Interviewer: The target is a bacterial Nif3-like dinuclear metal center hexameric protein, or possibly one domain of it: MSGDSGGQSTKALAHQLELDVTNIVASDDMYHVYAIEPDSAINITKRFAKNLKIYNLPGIQFYGDKARVVRTVGIGAGCFCDPIQYMEYQADYYITINDSIKTWVQTQYSKDSGLPMAVIGHSVAEEAGMRRLASYLDLHSGYPCIHFTGGCDYDWIE

The starting binder is: RRVLTEEEARRRAARRGIEAEPPEDELFGDDTALFFHADNNLVLFADHSPAFIPIRPDPADPADRREILRRIRRLISEFYDEDYFRRRR

Co-folded model of the target and the binder:
Amino acid sequence: MSGDSGGQSTKALAHQLELDVTNIVASDDMYHVYAIEPDSAINITKRFAKNLKIYNLPGIQFYGDKARVVRTVGIGAGCFCDPIQYMEYQADYYITINDSIKTWVQTQYSKDSGLPMAVIGHSVAEEAGMRRLASYLDLHSGYPCIHFTGGCDYDWIE
Amino acid sequence: RRVLTEEEARRRAARRGIEAEPPEDELFGDDTALFFHADNNLVLFADHSPAFIPIRPDPADPADRREILRRIRRLISEFYDEDYFRRRR
């Protein structure tokens, strides 16, 4: 199977972040770019963190220039959603997951260029998509389907 | 709130004495897995966010189990296939 060719997990995450699918300005299967009301990278990151509190995410890892004005947000929920592979979309801000970054590659690029990159825990990023799949199966399979909310899979220790 | 990982599902199955052969593990999309265990629950995994489909009555015949899996696999594929939803407009 070709995986999530319809971008269902990405759309579900975007919806949880209050990104509207009618504002998609570029996309392929699993990576989408959304237009937003312009705001600073730090402000939109705070809003995304608030939107993910229901999953007990302790915060969002952020790299790049906090003050940069963001008009477009690139987003992918899957482990192959590497922001560098999607630079041709020229988004002002990229959301990815912890499986898609490495210190000497994606995070270093962001630090050197100022390009905002936000990293969300993989389990949290896919939670909304799995909830939608479970609802679809509950409606259509002839069997009840019960989704267990997993949320953030790590503790933040200070 | 209940959190059930693949490891927890396998442990519960083992505790109930179904160690002879675990249900068939199959991947859908990137990380979704589907299998049976002794209580005929299906466990779907997508990166730590499991779901259960309790199958009742217990399908004793392996062919019935495979048919249930085929139906659910098809539904999962339909959910993920944008072209399928476009064709239905």

Designer: All structures here, and all judgments of whether binding rises, falls or holds, are computed rather than measured.

Interviewer: Is the binder predicted to bind better with F28S+E82D?

Designer: No, about the same, so the starting binder remains the working design. Its Phe28 only grazes target Met1, a contact serine gives up. Loop residue 82 stays acidic and still brushes target Ser5. Neither side chain seems to contribute much.

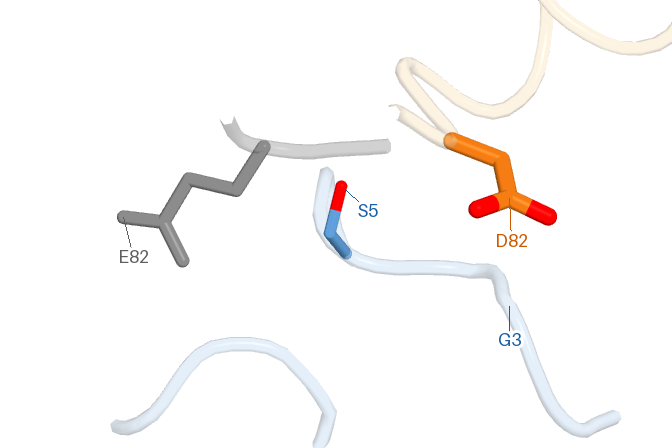
E82D near target Gly3 and Ser5, with the old binder laid onto the new pose, the old side chain gray, the new one orange and target residues blue. Each close-up shows one of several predicted models, with close polar atoms joined by dashes; the description keeps to bonds found in a majority of the models.

Interviewer: Is predicted binding impaired by I53L+F79W?

Designer: Yes, impaired. Binder Ile53, in strand 4, rests against target Cys145, and Phe79, in helix 2, against target Gln8, Arg132, Leu133 and Tyr136. Both replacements are hydrophobic but differently shaped. The mutant has no reliable placement, so I can't tell which is responsible.

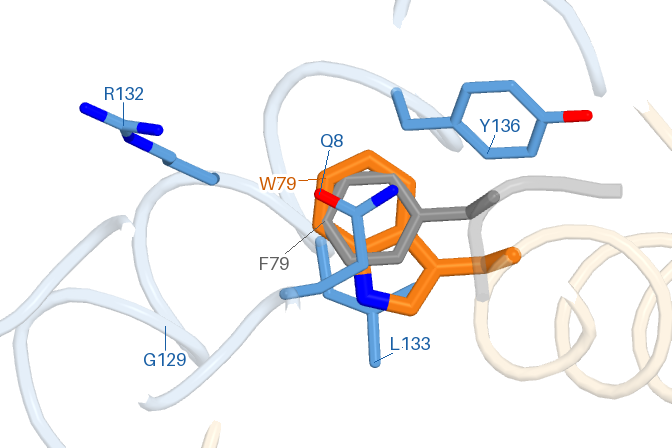
F79W among target Gln8, Arg132, Leu133 and Tyr136.

Interviewer: Up, down or flat: how does D25P+G29A+D64A affect predicted binding?

Designer: Flat, and the working design stays. All are binder loop positions. Residues 25 and 64 have no lasting target contact before or after, and Ala29 loses glycine's faint touch on target Met1 and Gly3. Contacts shuffle elsewhere without net benefit.

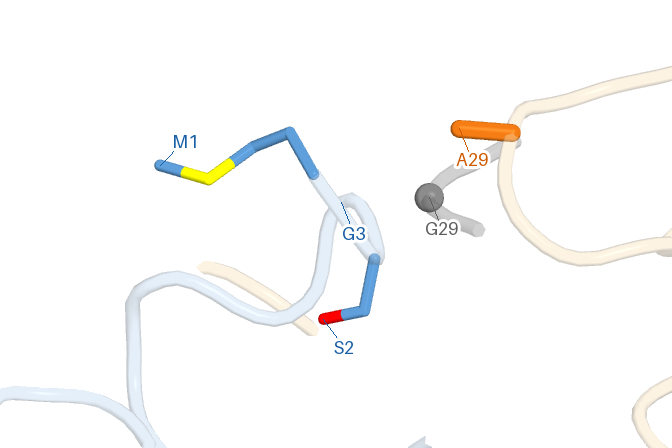
G29A beside target Met1, Ser2 and Gly3.

Interviewer: Tell me whether G29N+I53N affects modelled binding.

Designer: It seems to: binding weakens, with no convincing arrangement of the complex. Binder Gly29 is peripheral, whereas Ile53 lies against target Cys145. A polar amide may suit that greasy spot poorly, though losing glycine's flexibility could also matter.

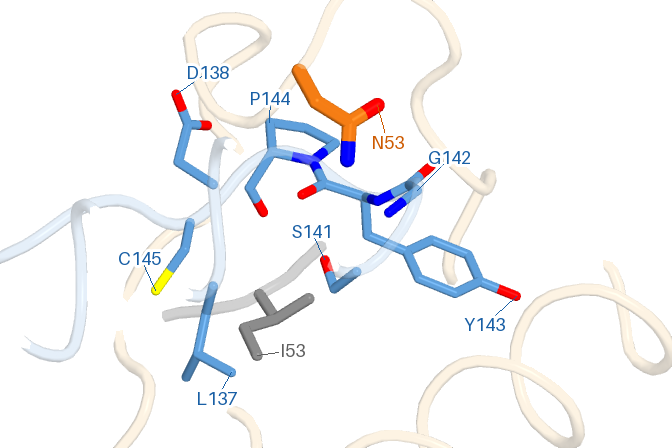
I53N laid onto the earlier design's pose, near target Leu137, Tyr143 and Cys145.

Interviewer: Is L44E+P50E+I68T predicted to strengthen or weaken binding?

Designer: To weaken it, leaving the pose uncertain. Binder Ile68 in helix 2 leans on target Tyr143, loop residue Pro50 skims target His147 and Phe148, and Leu44 in strand 3 has no consistent target contact. Making all three polar could harm either the interface or the binder's own fold.

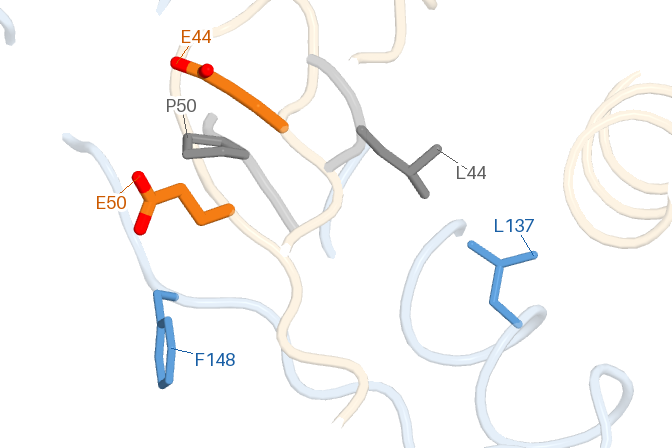
P50E and L44E with target Leu137 and Phe148.

Interviewer: Would A51S make a stronger or a weaker candidate?

Designer: Stronger, the prediction suggests, and it becomes the working design. Binder Ala51, just before strand 4, simply rests against target His147. Serine stays small but adds a hydroxyl and hydrogen-bonds to that histidine, which plausibly explains the gain. Binder Ile76 also picks up target Leu133, while Pro54 loses target Ile146.

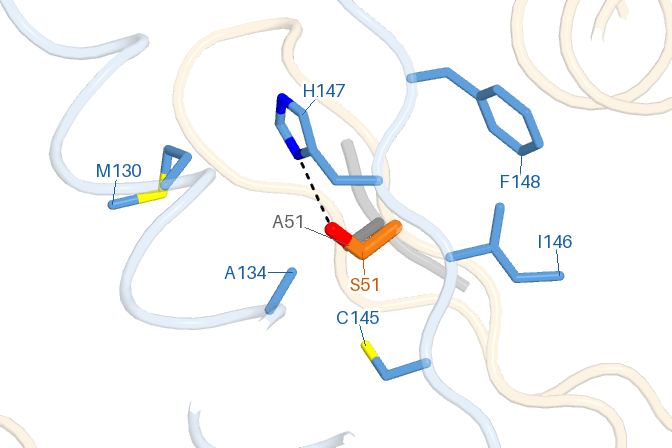
A51S near target Ile146, His147 and Phe148.

Interviewer: Is the binder expected to bind better with D31K+L44A+Y80Q?

Designer: No, far worse, with no dependable pose. In the working design, Tyr80 of helix 2 nestles against target Met1, Gly3, Asp4 and Leu133, and Leu44 now touches that leucine too. Glutamine and alanine offer much less nonpolar surface. Lysine at binder loop position 31 should relieve repulsion from target Glu126, but any benefit is swamped.

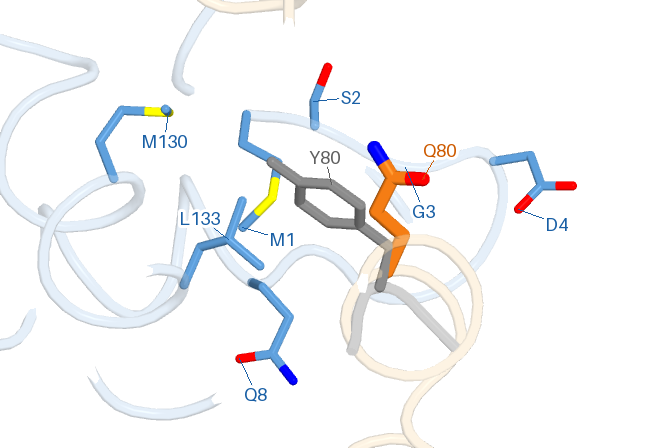
Y80Q among target Met1, Gly3, Asp4 and Leu133.

Interviewer: Does E6D+L75I impair modelled binding?

Designer: Yes, it does. Binder Glu6 in helix 1 lies against target Phe148, while the shorter aspartate only grazes target Thr149. Ile75 keeps leucine's neighbors, target Tyr136, Leu137, His140 and Ser141, though its branching may fit helix 2 less well. The binder shifts, and its Ser49 loses a hydrogen bond to target His147.

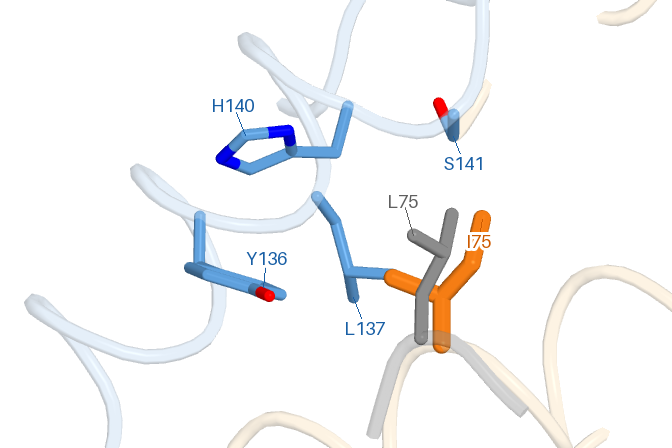
L75I against target Tyr136, Leu137, His140 and Ser141.

Interviewer: Is the prediction for L75M+F79L up, down or flat?

Designer: Down, by a lot, and the binder finds no trustworthy placement. Its Leu75 and Phe79 sit a helical turn apart, together covering the target helix around Tyr136. A flexible methionine and a smaller leucine remain hydrophobic, so I infer that this patch needs shape and bulk as well.

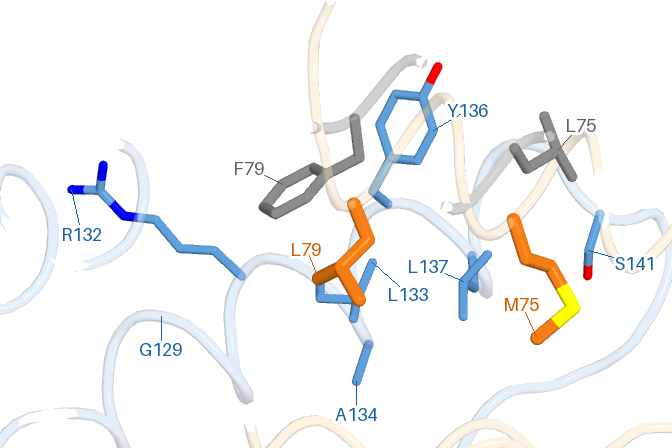
F79L and L75M laid onto the earlier design's pose, near target Leu133, Tyr136 and Leu137.

Interviewer: Does F52Y+P54R affect predicted binding?

Designer: It seems to: binding improves, giving a new working design. The pose shifts, and binder residue 52 moves its backbone hydrogen bond from target Ile146 to Phe148, still lying against that ring. Pro54 touched target Pro144, whereas Arg54 bonds backbone to backbone with target Ile146 and also leans on Phe148. Proline lacks a backbone NH, so replacing it may help the strands pair, though neither mutation is isolated.

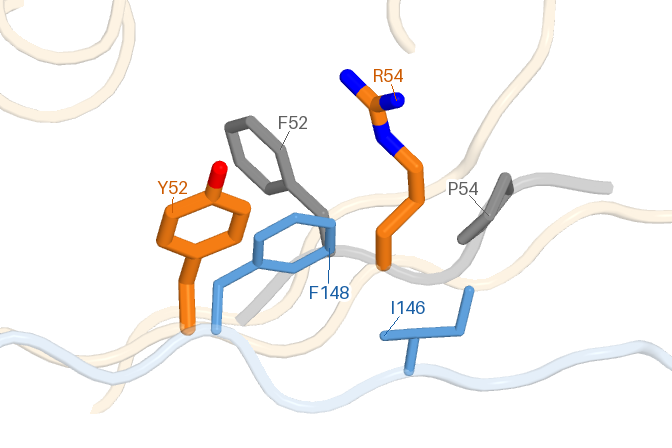
F52Y and P54R beside target Ile146 and Phe148, with the old binder laid onto the new pose.

Interviewer: Should we expect R54Y+E82Y to strengthen or weaken binding?

Designer: It's predicted to strengthen it, and both are carried forward. Binder Tyr54 keeps arginine's contacts with target Ile146 and Phe148. Tyr82 settles against target Gly3, where glutamate only brushed Ser5 and Gly6; glycine leaves room for a flat ring. Binder Ser51 also gains a hydrogen bond to target Glu127. Either tyrosine could be responsible.

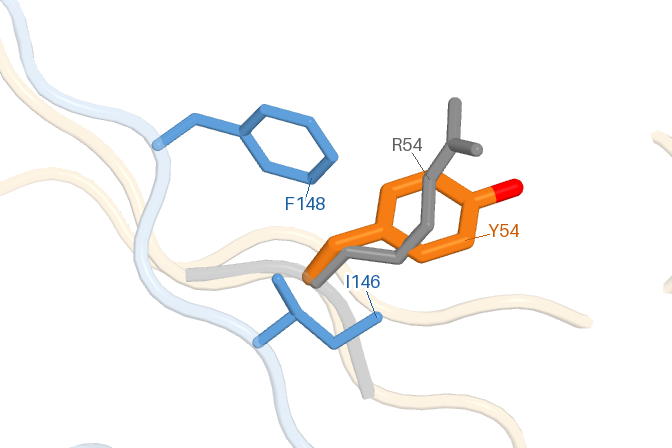
R54Y beside target Ile146 and Phe148.

Interviewer: Is Y52L+I55D a stronger or a weaker candidate in the models?

Designer: Much weaker, it seems. Binder Leu52 touches target Cys145, losing tyrosine's backbone bond and ring contact with Phe148. Ile55 covered target Tyr143 and Cys145, but aspartate merely skims Tyr143 and Pro144. The binder shifts, perhaps because a charge suits this nonpolar stretch poorly and the strand pairing is disturbed.

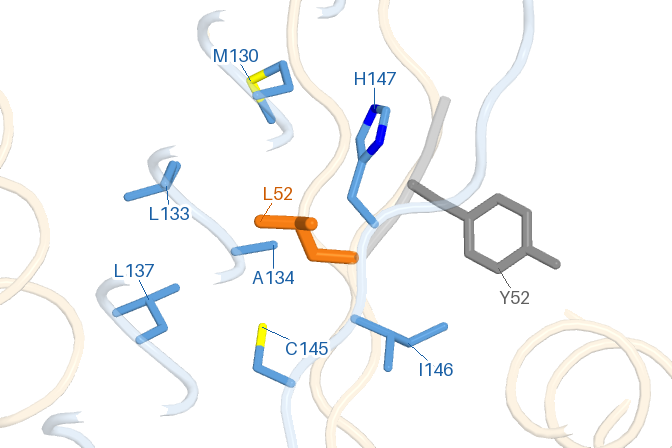
Y52L near target Cys145, Ile146 and His147.

Interviewer: Does Y52G+Y80E give better predicted binding?

Designer: No, worse. Binder Gly52 keeps the backbone bond to target Phe148 but has no ring to lay against it. Glu80 touches target Ser5, abandoning tyrosine's contacts with Met1, Asp4 and Leu133. The pose moves, and binder Val43 and Phe45 reach Phe148, apparently without making up for the lost rings.

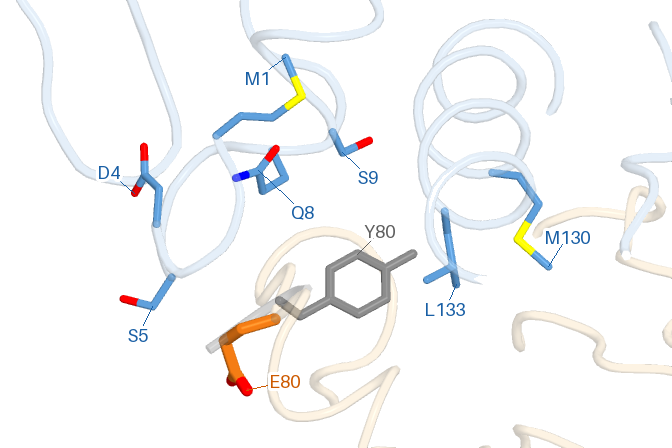
Y80E near target Met1, Asp4, Ser5 and Leu133.

Interviewer: Is computed binding impaired by A46V+Y84F?

Designer: No, it's preserved, and the working design is unchanged. Valine in binder strand 3 touches target Met130 as alanine did. Phe84, in the binder's tail, keeps the contacts with target Met1 and Gly3 but loses tyrosine's hydrogen bonds to the Gly3 and Asp4 backbone. That hydroxyl looks dispensable, unless valine compensates.

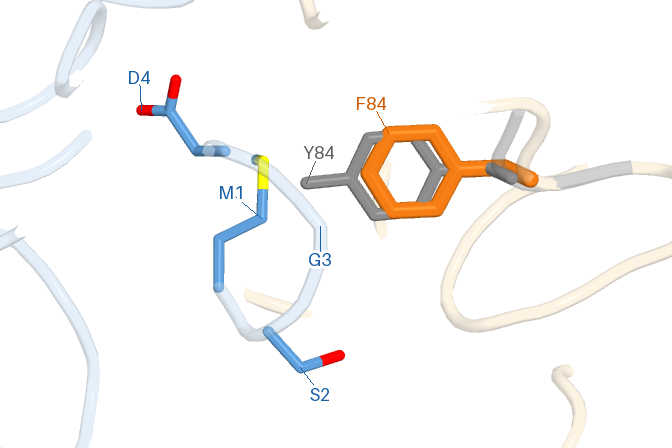
Y84F beside target Met1, Gly3 and Asp4.

Interviewer: Up, down or flat for Y54R+P57I+F79W?

Designer: Up, by prediction, so this becomes the working design. Binder Arg54 keeps the same contacts, and Ile57 replaces proline against target Tyr143, which binder Asp61 now touches too. The larger Trp79 retains phenylalanine's neighbors and adds a hydrogen bond involving backbone with target Gln8, though binder Glu78 loses its bond to target Tyr136. So tryptophan can fit here. Its earlier setback may reflect I53L or the different pose, and it can't claim this gain alone.

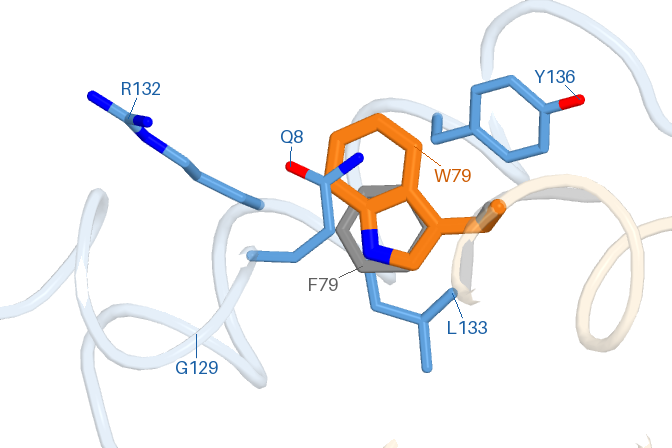
F79W among target Gln8, Arg132, Leu133 and Tyr136.

Interviewer: Tell me whether I72T+R88H changes predicted binding.

Designer: It seems to: binding weakens. Binder Ile72 in helix 2 only grazes target Ser141 and Tyr143, threonine loses even that, and residue 88 has no regular target contact either way. These local contacts explain little. Binder residues 80 to 82 lose contacts with the target's N-terminal segment, hinting at an indirect effect.

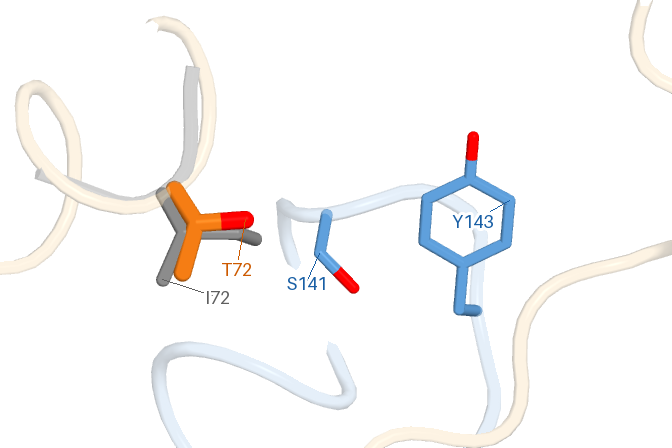
I72T near target Ser141 and Tyr143.

Interviewer: Is D58G predicted to strengthen or weaken binding?

Designer: To weaken it. Binder Asp58 only brushes target Tyr143, and glycine doesn't hold even that. Nearby binder Asp61 loses both its hydrogen bond and its packing with that tyrosine, although Ile68 gains a contact there. I infer that Asp58 shapes the loop and glycine loosens it.

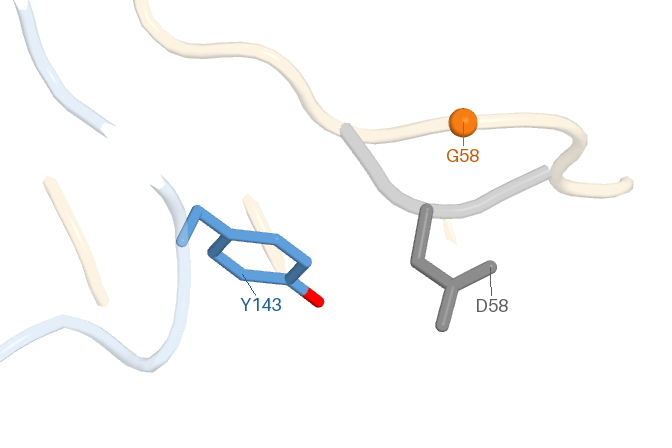
D58G near target Tyr143.

Interviewer: Would A46N+Y82E be a stronger or a weaker candidate?

Designer: Weaker, the models suggest. Binder Asn46 lies against target Met130, where alanine now only skims Met1, but Glu82 gives up tyrosine's contact with target Gly3. Binder Tyr80 loses target Asp4 and Gln8, and Asp81 its bond to target Ser5. That fits a useful role for Tyr82, though asparagine may share the blame.

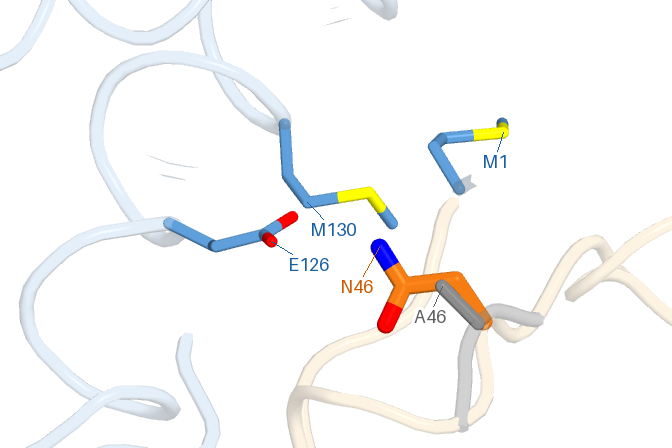
A46N near target Met1, Glu126 and Met130.

Interviewer: Which design is best overall?

Designer: The one carrying A51S+F52Y+P54R+P57I+F79W+E82Y, predicted to bind far better than the start, with a confidently modelled interface: RRVLTEEEARRRAARRGIEAEPPEDELFGDDTALFFHADNNLVLFADHSPSYIRIRIDPADPADRREILRRIRRLISEWYDYDYFRRRR

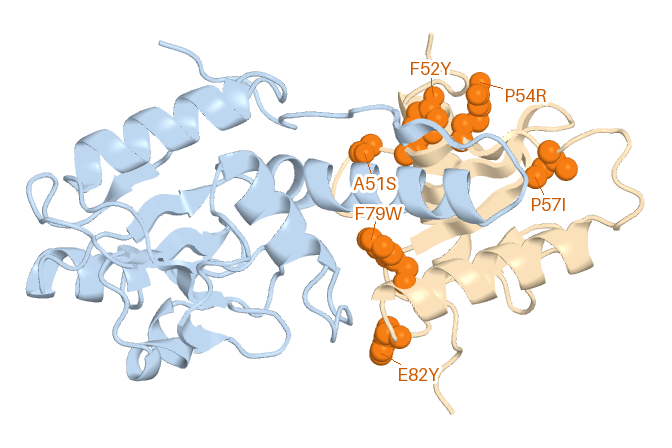
The final complex, with the target pale blue, the binder pale orange and side chains that differ from the start as orange spheres.

Interviewer: What does this target want from a binder?

Designer: The predictions favor a strand that pairs with the target's own, with binder residues 52, 54 and 56 bonding to the backbone of target Phe148, Ile146 and Pro144. They favor an aromatic at 52, arginine or tyrosine at 54, and isoleucines at 53 and 55 against nonpolar target residues such as Met130 and Cys145. Alongside, binder Ser51 bonds to target His147, while binder Ile57 and Asp61, apparently supported by Asp58, meet target Tyr143.

They also favor binder Leu75, Ile76 and a large aromatic at 79 over the target helix bearing Leu133, Tyr136 and Leu137, with binder rings at 80, 82 and 84 against the target's N-terminal segment.

They disfavor polar replacements at binder positions 53 and 55, shrinking the rings at 52, 79, 80 or 82, reshaping Leu75, and glycine at 58. Only A51S and D58G stand alone, so the other preferences are inferred from mutations made together.